# Fitting an antibody to a bacterial DUF4160 protein

The surface this antibody covered on its target, a bacterial DUF4160 domain-containing protein, was a patch of beta strands and neighboring loops. The strands offered histidines, small alanines and a methionine, while the loops supplied aromatic rings and the protein's N-terminus.

Target: MPVLCRFYGIVIRMYFQQAEHNPSHIHALYDEEMAAINIRTGEIIEGHLPPKALAMVREWIGIHRNDLLNIWKTQEFRALSPLE

Starting antibody Fv: VH: DVQLQESGPSLVKPSQTLSLTCSVTGDSRKVLLWSWIRKFPGNRLEYMGFVDFLDATNYNPSLKSRISITRDTSKNQYYLDLNSVTTEDTATYYCANGELYYWGQGTLVTVSA VL: DIVLTQSPATLSVTPGNSVSLSCRASQSVNDELHWYQQKSHESPRLLIKYASTLASGIPSRFSGSGSGTDFTLSINSVETEDFGMYFCQQDRAFPPTFGGGTKLEIK

A model of the two together, with the target as the first chain:
């Protein structure tokens, strides 16, 4: 699963997608917990993260939303800057 | 934790469909994607494809017209169908999660007349 | 597909000695290279994720290094339970692919 960013023990990934009707999402991993999070809304689609990790992921998505949507559409994976 | 178990026939005739079931027990909330992998005689591993929590699939192009991966969430079961098998499909078949952290024990399927 | 080439195919070692196993990718996989152990009649067991991160419950005598195309699995002071097959696996590009394996056997 391609890695887009790592920060504060969080790993942000995007999986290989073929279905055009799936909501755009990323996978966030923290301390063996994992969630699929909607890029457009920031809401958890599936899984769980601790509240502080989830808040940081949502902030990061907000910064990179347009780039994330472009990577989702093109499947041309690249790294994005970490949360500061 | 998460346990996976493959089940299905050990012998399939050429031209038939190979059908396997993966049953999942334990903390299934930690698994968002379900993969099938096979190991040929001679220790070559091949990733076959996945189905995810939204029923989206992605298949190895080497198998694209022959493979189907589906799920039944009410049973916590995932299915592999491989059509039109030949003796070259003889392998040990594994189910695993998307990251390949959790693997079933594997089931040997022999394709023979 | 990204081809992973493992060397050597077989490595004979006396318990207590250290070894290194090589995996080379046909194109960059960044750090998305993982290592597995498989003993006879068992399923693969994750050892190292993301080139160098030790998986949960794996002894510290295992370590991984490398990035891009050249990767190494190291085992310090091999123990008798370490004999078996070792595979590298990439998931940078679809489909994920595996190396051909290295057999670690007693000398």

All structures and outcomes here were computed, and none was checked by experiment. H: and L: mark the antibody's heavy and light chains, each numbered sequentially, and residues without a prefix belong to the target. A script made each mutant from the running best.

## H:L33H and L:R92K

H:Leu33 lay against Tyr15, while L:Arg92 touched Phe77 and hydrogen-bonded to its backbone. With histidine and lysine in their places, the modelled interface improved, and both changes were kept.

H:His33 reached His27 as well as Tyr15, whereas L:Lys92 only grazed the target. A flat ring contacting two target rings may explain the gain, but neither change was tried alone.

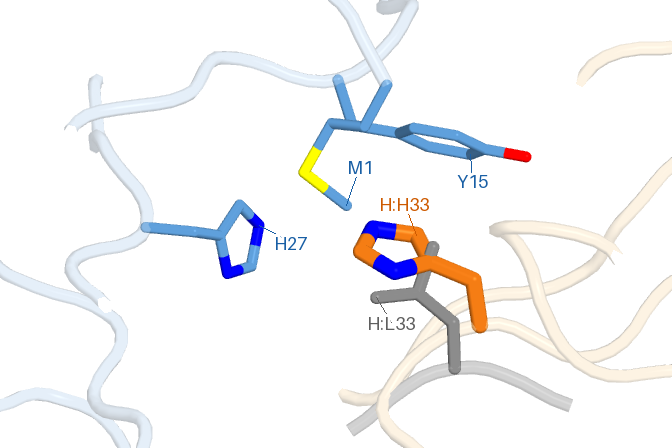
H:L33H beside Met1, Tyr15 and His27, with the old side chain gray, the new one orange and target residues blue. Here and below, any dashes link polar atoms that lie close in one sampled model; the text counts only contacts that most of the models share.

## H:K30Q and H:F53Y

H:Lys30, salt-bridged to Glu32, became glutamine. H:Phe53, nestled among His25, His27, Ala36, Ile45 and Glu46, became tyrosine. Predicted affinity was much lower.

The glutamine traded the charge pair for a hydrogen bond to the Glu32 backbone. The tyrosine hydrogen-bonded to His25 but lost His27. Either trade could have been costly.

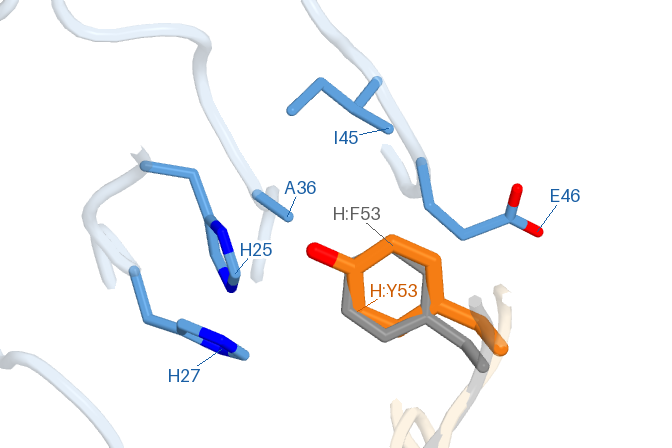
H:F53Y with His25, His27, Ala36, Ile45 and Glu46.

## H:F53Y

This mutant added only the hydroxyl to H:Phe53, in the same five-residue patch. The modelled interface deteriorated sharply.

Again the tyrosine bonded to His25 and lost His27, so this change was enough to do harm. A hydroxyl needs room and sheds water when buried, costs that the new bond probably did not repay.

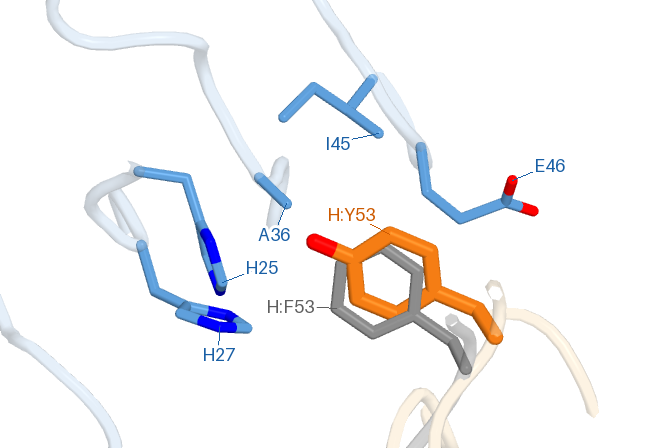
H:F53Y alone, among His25, His27, Ala36, Ile45 and Glu46.

## H:R29L and L:F94L

Leucines replaced H:Arg29, which had no lasting target contact, and L:Phe94, which rested on Phe16. The result was far lower predicted affinity.

H:Leu29 brushed Gly47, and L:Leu94 touched Met1 and Phe16. Elsewhere, H:Phe50 lost Phe16 and H:Phe53 lost His27, suggesting that the pair disturbed the wider fit.

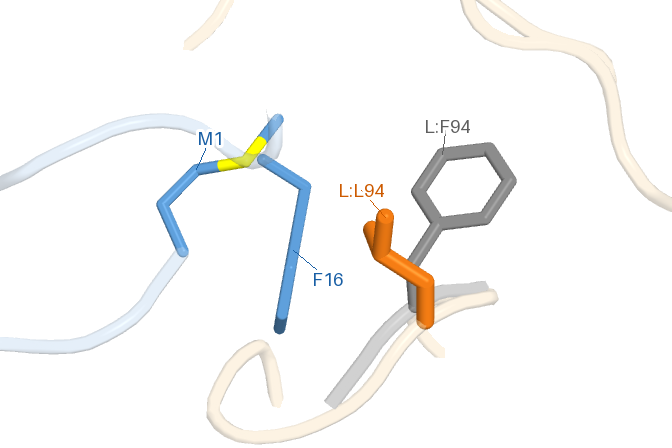
L:F94L near Met1 and Phe16, with the old binder laid onto the new pose.

## H:L32F and L:E32D

H:Leu32, only skimming His27, Met34 and Glu46, became phenylalanine. L:Glu32, which touched Pro2 and bonded to the Val3 backbone, was shortened to aspartate. Predicted affinity was higher, making this the running best.

H:Phe32 settled against His27, Met34, Ala35, Ala36 and Glu46, while L:Asp32 kept Pro2 but lost the hydrogen bond. The small alanines plausibly left room for a broad ring, though the two contributions were not separated.

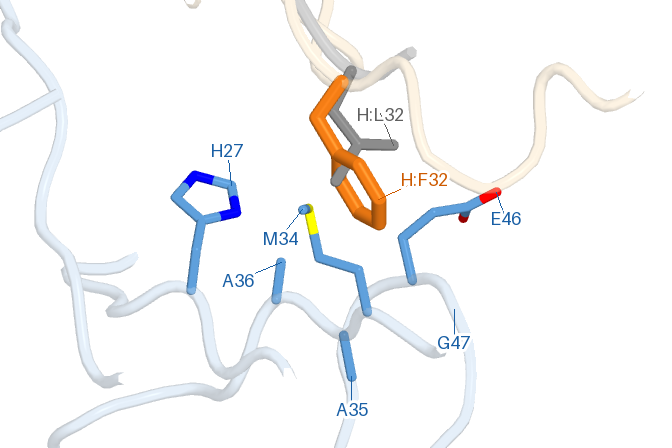
H:L32F with His27, Met34, Ala35, Ala36 and Glu46.

## H:F32Y and L:T53I

H:Phe32, on that strand patch, became tyrosine, and L:Thr53, which had no stable target partner, became isoleucine. The modelled interface deteriorated badly.

The complex could not be modelled reliably, so no contacts were available to explain the loss.

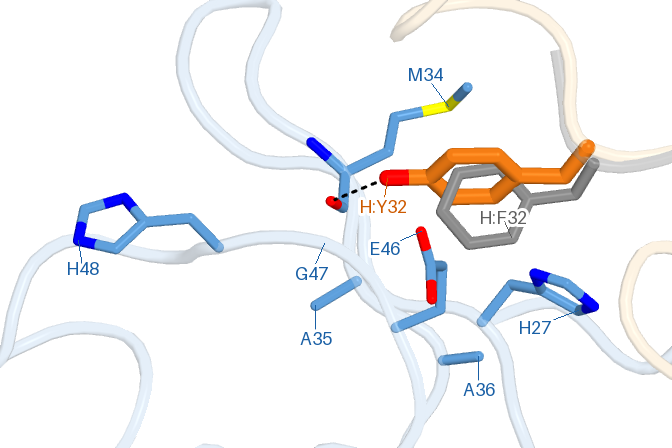
H:F32Y with target residues including His27, Met34, Glu46 and His48.

## H:F32Y and L:F94S

The same tyrosine change on the strand patch came with serine in place of L:Phe94, a partner of Phe16. Predicted affinity fell far below that of the running best.

H:Tyr32 hydrogen-bonded to His27 and the backbones of Ala35 and Ala36, but H:His33 and H:Phe53 both lost His27. L:Ser94 made no consistent contact. Accommodating the hydroxyl may have unsettled neighboring rings, although the serine could also have mattered.

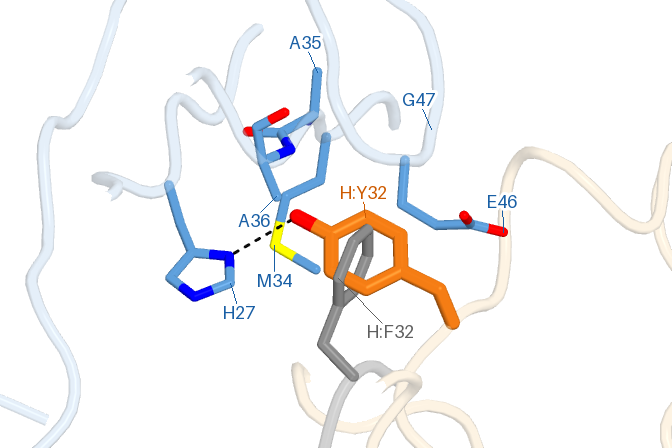
H:F32Y beside His27, Met34, Ala35, Ala36, Glu46 and Gly47.

## H:F32Y

Here tyrosine replaced H:Phe32 over Met34 and the alanines, with no accompanying change. The modelled interface deteriorated markedly.

The ring kept all five partners and added hydrogen bonds to the Met34 and Glu46 backbones, so the contacts alone did not explain the result. With all three H:Tyr32 mutants faring poorly, the cost of burying a polar group here seemed a likely cause.

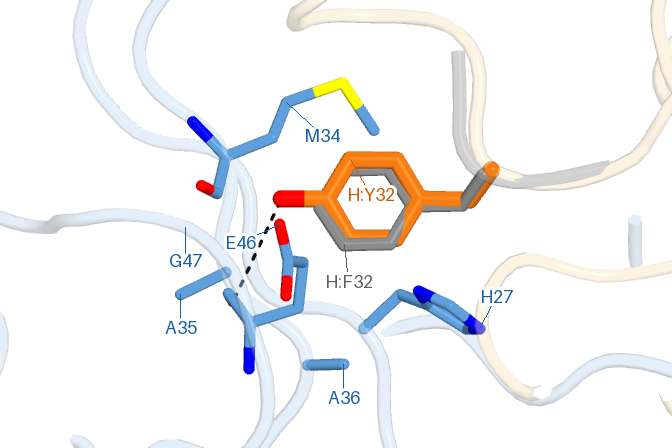
H:F32Y alone, with His27, Met34, Ala35, Ala36 and Glu46.

## L:F94S

This mutant swapped only L:Phe94, lying against Phe16, for serine. The modelled interface improved, and the change was carried forward.

L:Ser94 still touched Phe16. A backbone hydrogen bond appeared between H:Tyr59 and Gln18, while one between H:Gly98 and Tyr15 vanished. A small side chain may have let this target loop settle differently. The result also pointed to tyrosine as the liability in the earlier pairing.

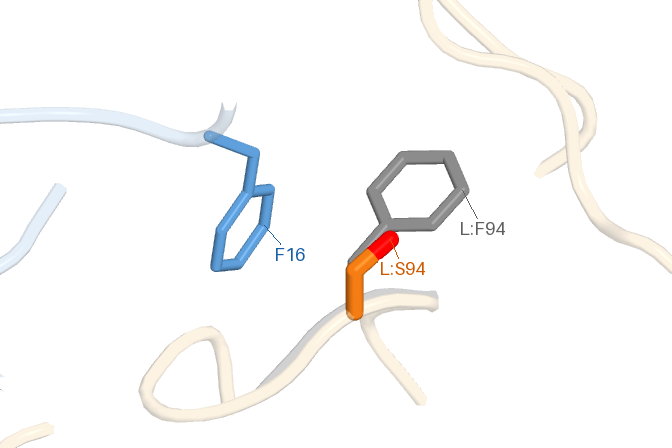
L:F94S next to Phe16.

## H:F32L and H:A56G

H:Phe32, spanning its five partners, reverted to leucine, and H:Ala56, in faint contact with Asn22, became glycine. Predicted affinity was considerably lower.

Leucine held only Met34, and glycine just skimmed Gln18 and Asn22. The loss of coverage supported the idea that this patch needed a full ring, though glycine's flexibility may have contributed.

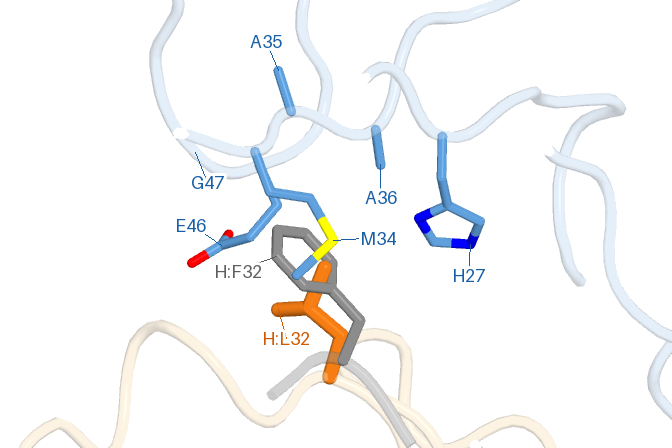
H:F32L with His27, Met34, Ala35, Ala36 and Glu46.

## H:H33R and L:S94W

Arginine replaced H:His33, which contacted Tyr15 and His27, and tryptophan replaced L:Ser94 beside Phe16. A severe deterioration of the modelled interface followed.

No trustworthy binding arrangement emerged. Both replacements were larger, so crowding was possible, but no contacts could confirm it.

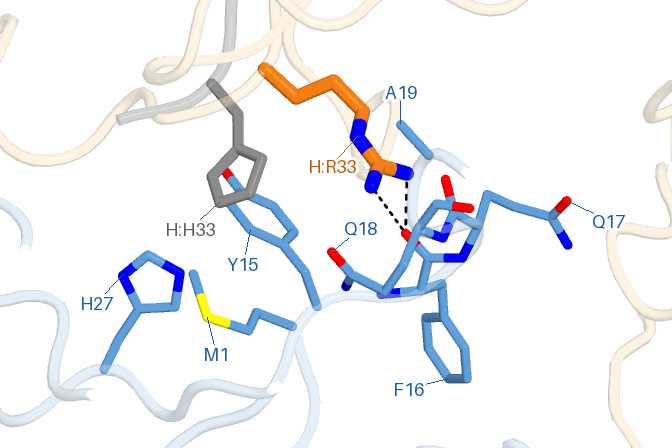
H:H33R with target residues including Tyr15, Phe16, Gln18 and His27.

## H:N58D and H:Y101F

H:Asn58, resting on Gln18, became aspartate, and H:Tyr101, at the fringe of Arg13, became phenylalanine. This pair had much lower predicted affinity.

H:Asp58 stayed on Gln18, but H:Tyr59 lost its bond to that residue, and H:Phe101 had no persistent contact. A new negative charge may have been unwelcome beside this loop, though its effect was not isolated.

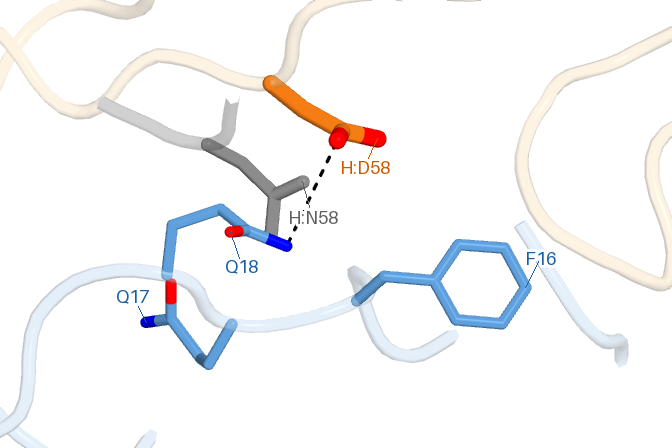
H:N58D near Phe16, Gln17 and Gln18.

## H:L54Y and L:S94R

H:Leu54, lying on Asn22 and Pro23, became tyrosine, while L:Ser94, on Phe16, became arginine. The modelled interface deteriorated steeply.

Both positions kept their partners, yet H:Phe32 lost Ala36, H:His33 lost His27 and H:Phe50 lost Phe16. The extra bulk perhaps shifted these rings out of place.

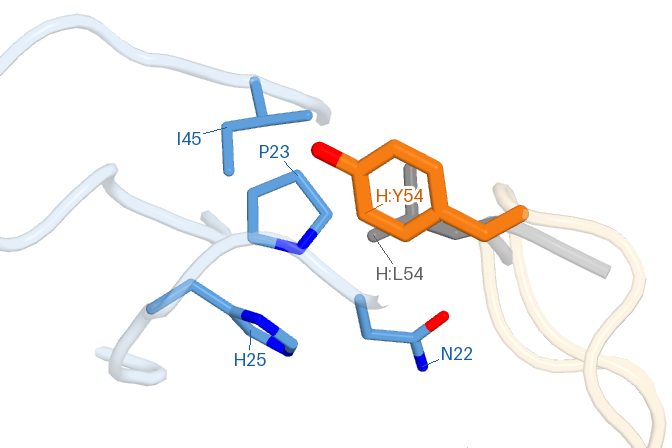
H:L54Y with Asn22, Pro23, His25 and Ile45.

## H:F50W and L:D32V

Tryptophan replaced H:Phe50, which touched Tyr15 and Phe16, and valine replaced L:Asp32 on Pro2. Predicted affinity came out far lower.

H:Trp50 retained both aromatic partners, while L:Val32 merely brushed Met1. H:His33 and H:Phe53 lost His27, and H:Glu99 no longer packed against Arg13. Either change might have tilted the binder.

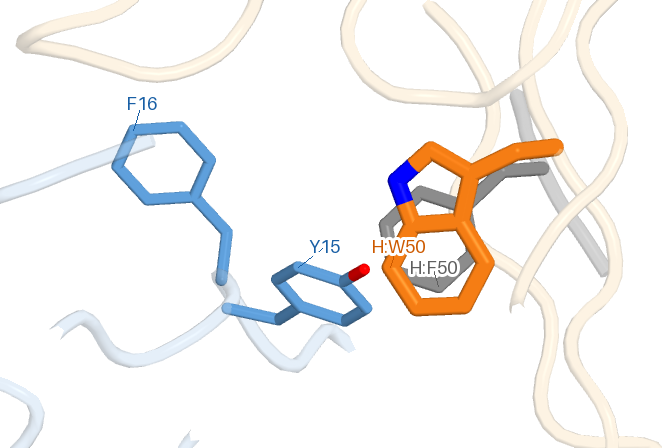
H:F50W beside Tyr15 and Phe16.

## H:L54I and H:G98S

H:Leu54, on Asn22 and Pro23, became isoleucine, and H:Gly98, lightly touching Tyr15, became serine. The modelled interface deteriorated greatly.

H:Ile54 contacted His25 and Glu46 instead, H:Ser98 grazed Met1 and Tyr15, and H:Phe32 lost His27 and both alanines. Branching nearer the backbone, or a side chain where glycine had none, apparently altered the pose.

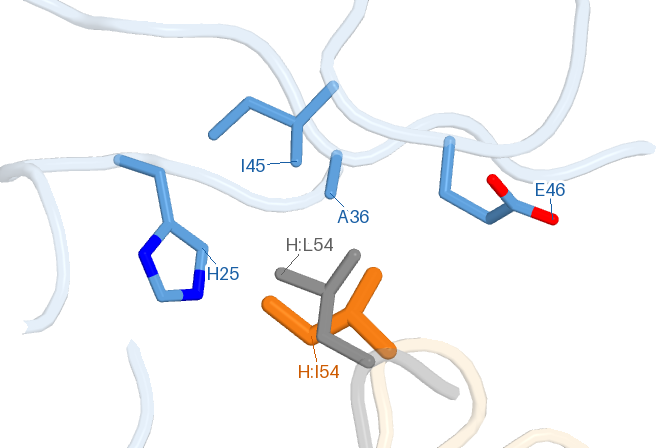
H:L54I near His25, Ala36, Ile45 and Glu46, with the old binder laid onto the new pose.

## H:G98L and L:D91M

Leucine replaced H:Gly98 at the edge of Tyr15, and methionine replaced L:Asp91, which hydrogen-bonded to the Met1 backbone. Predicted affinity was substantially lower.

H:Leu98 found no steady partner. L:Met91 reached Met1, Arg13 and Tyr15, but H:Glu99 lost its packing against Arg13. Two larger nonpolar side chains may have crowded a region better suited to polar contacts.

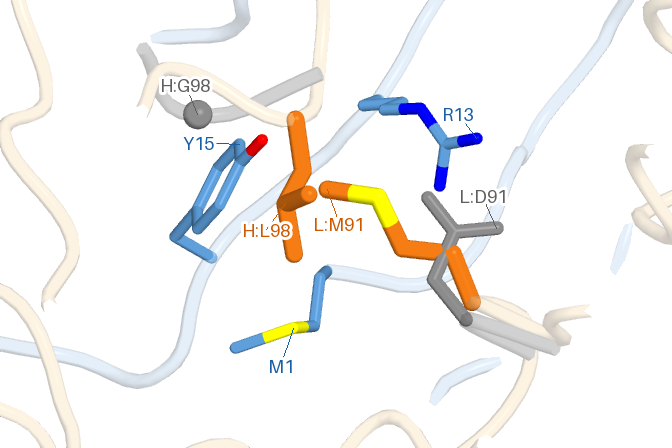
L:D91M and H:G98L near Met1, Arg13 and Tyr15, with the old binder laid onto the new pose.

## The overall best design

The best design combined H:L32F, H:L33H, L:E32D, L:R92K and L:F94S. Its interface was modelled with confidence, and its predicted affinity was far higher than that of the starting antibody.

Final Fv: VH: DVQLQESGPSLVKPSQTLSLTCSVTGDSRKVFHWSWIRKFPGNRLEYMGFVDFLDATNYNPSLKSRISITRDTSKNQYYLDLNSVTTEDTATYYCANGELYYWGQGTLVTVSA VL: DIVLTQSPATLSVTPGNSVSLSCRASQSVNDDLHWYQQKSHESPRLLIKYASTLASGIPSRFSGSGSGTDFTLSINSVETEDFGMYFCQQDKASPPTFGGGTKLEIK

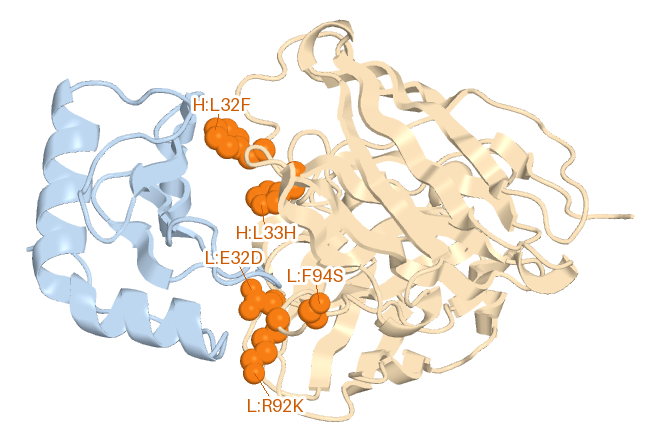
The final complex, with the target pale blue, the binder pale orange and the changed side chains as orange spheres.

## What this target wanted from a binder

The predictions favored phenylalanine at H:32 and H:53, covering the strand patch around His27 and Ala36. Next to them, H:His33 and H:Phe50 set rings against Tyr15, H:Leu54 covered Asn22 and Pro23, and neutral H:Asn58 met Gln18. Beside Phe16, a small serine at L:94 was preferred to phenylalanine. Acidic side chains supplied polar anchors, with H:Glu99 pairing with Arg13 and L:Asp91 bonding to the Met1 backbone.

The clearest thing to avoid was tyrosine at H:32 or H:53, where either change alone sharply lowered predicted affinity despite new hydrogen bonds. Extra bulk at H:33, H:50, H:54, H:98, L:91 or L:94 also looked unfavorable, though those enlargements were tried only in pairs. Overall, the models favored closely fitted nonpolar rings on the strands, with neighbors compact enough to leave that fit undisturbed.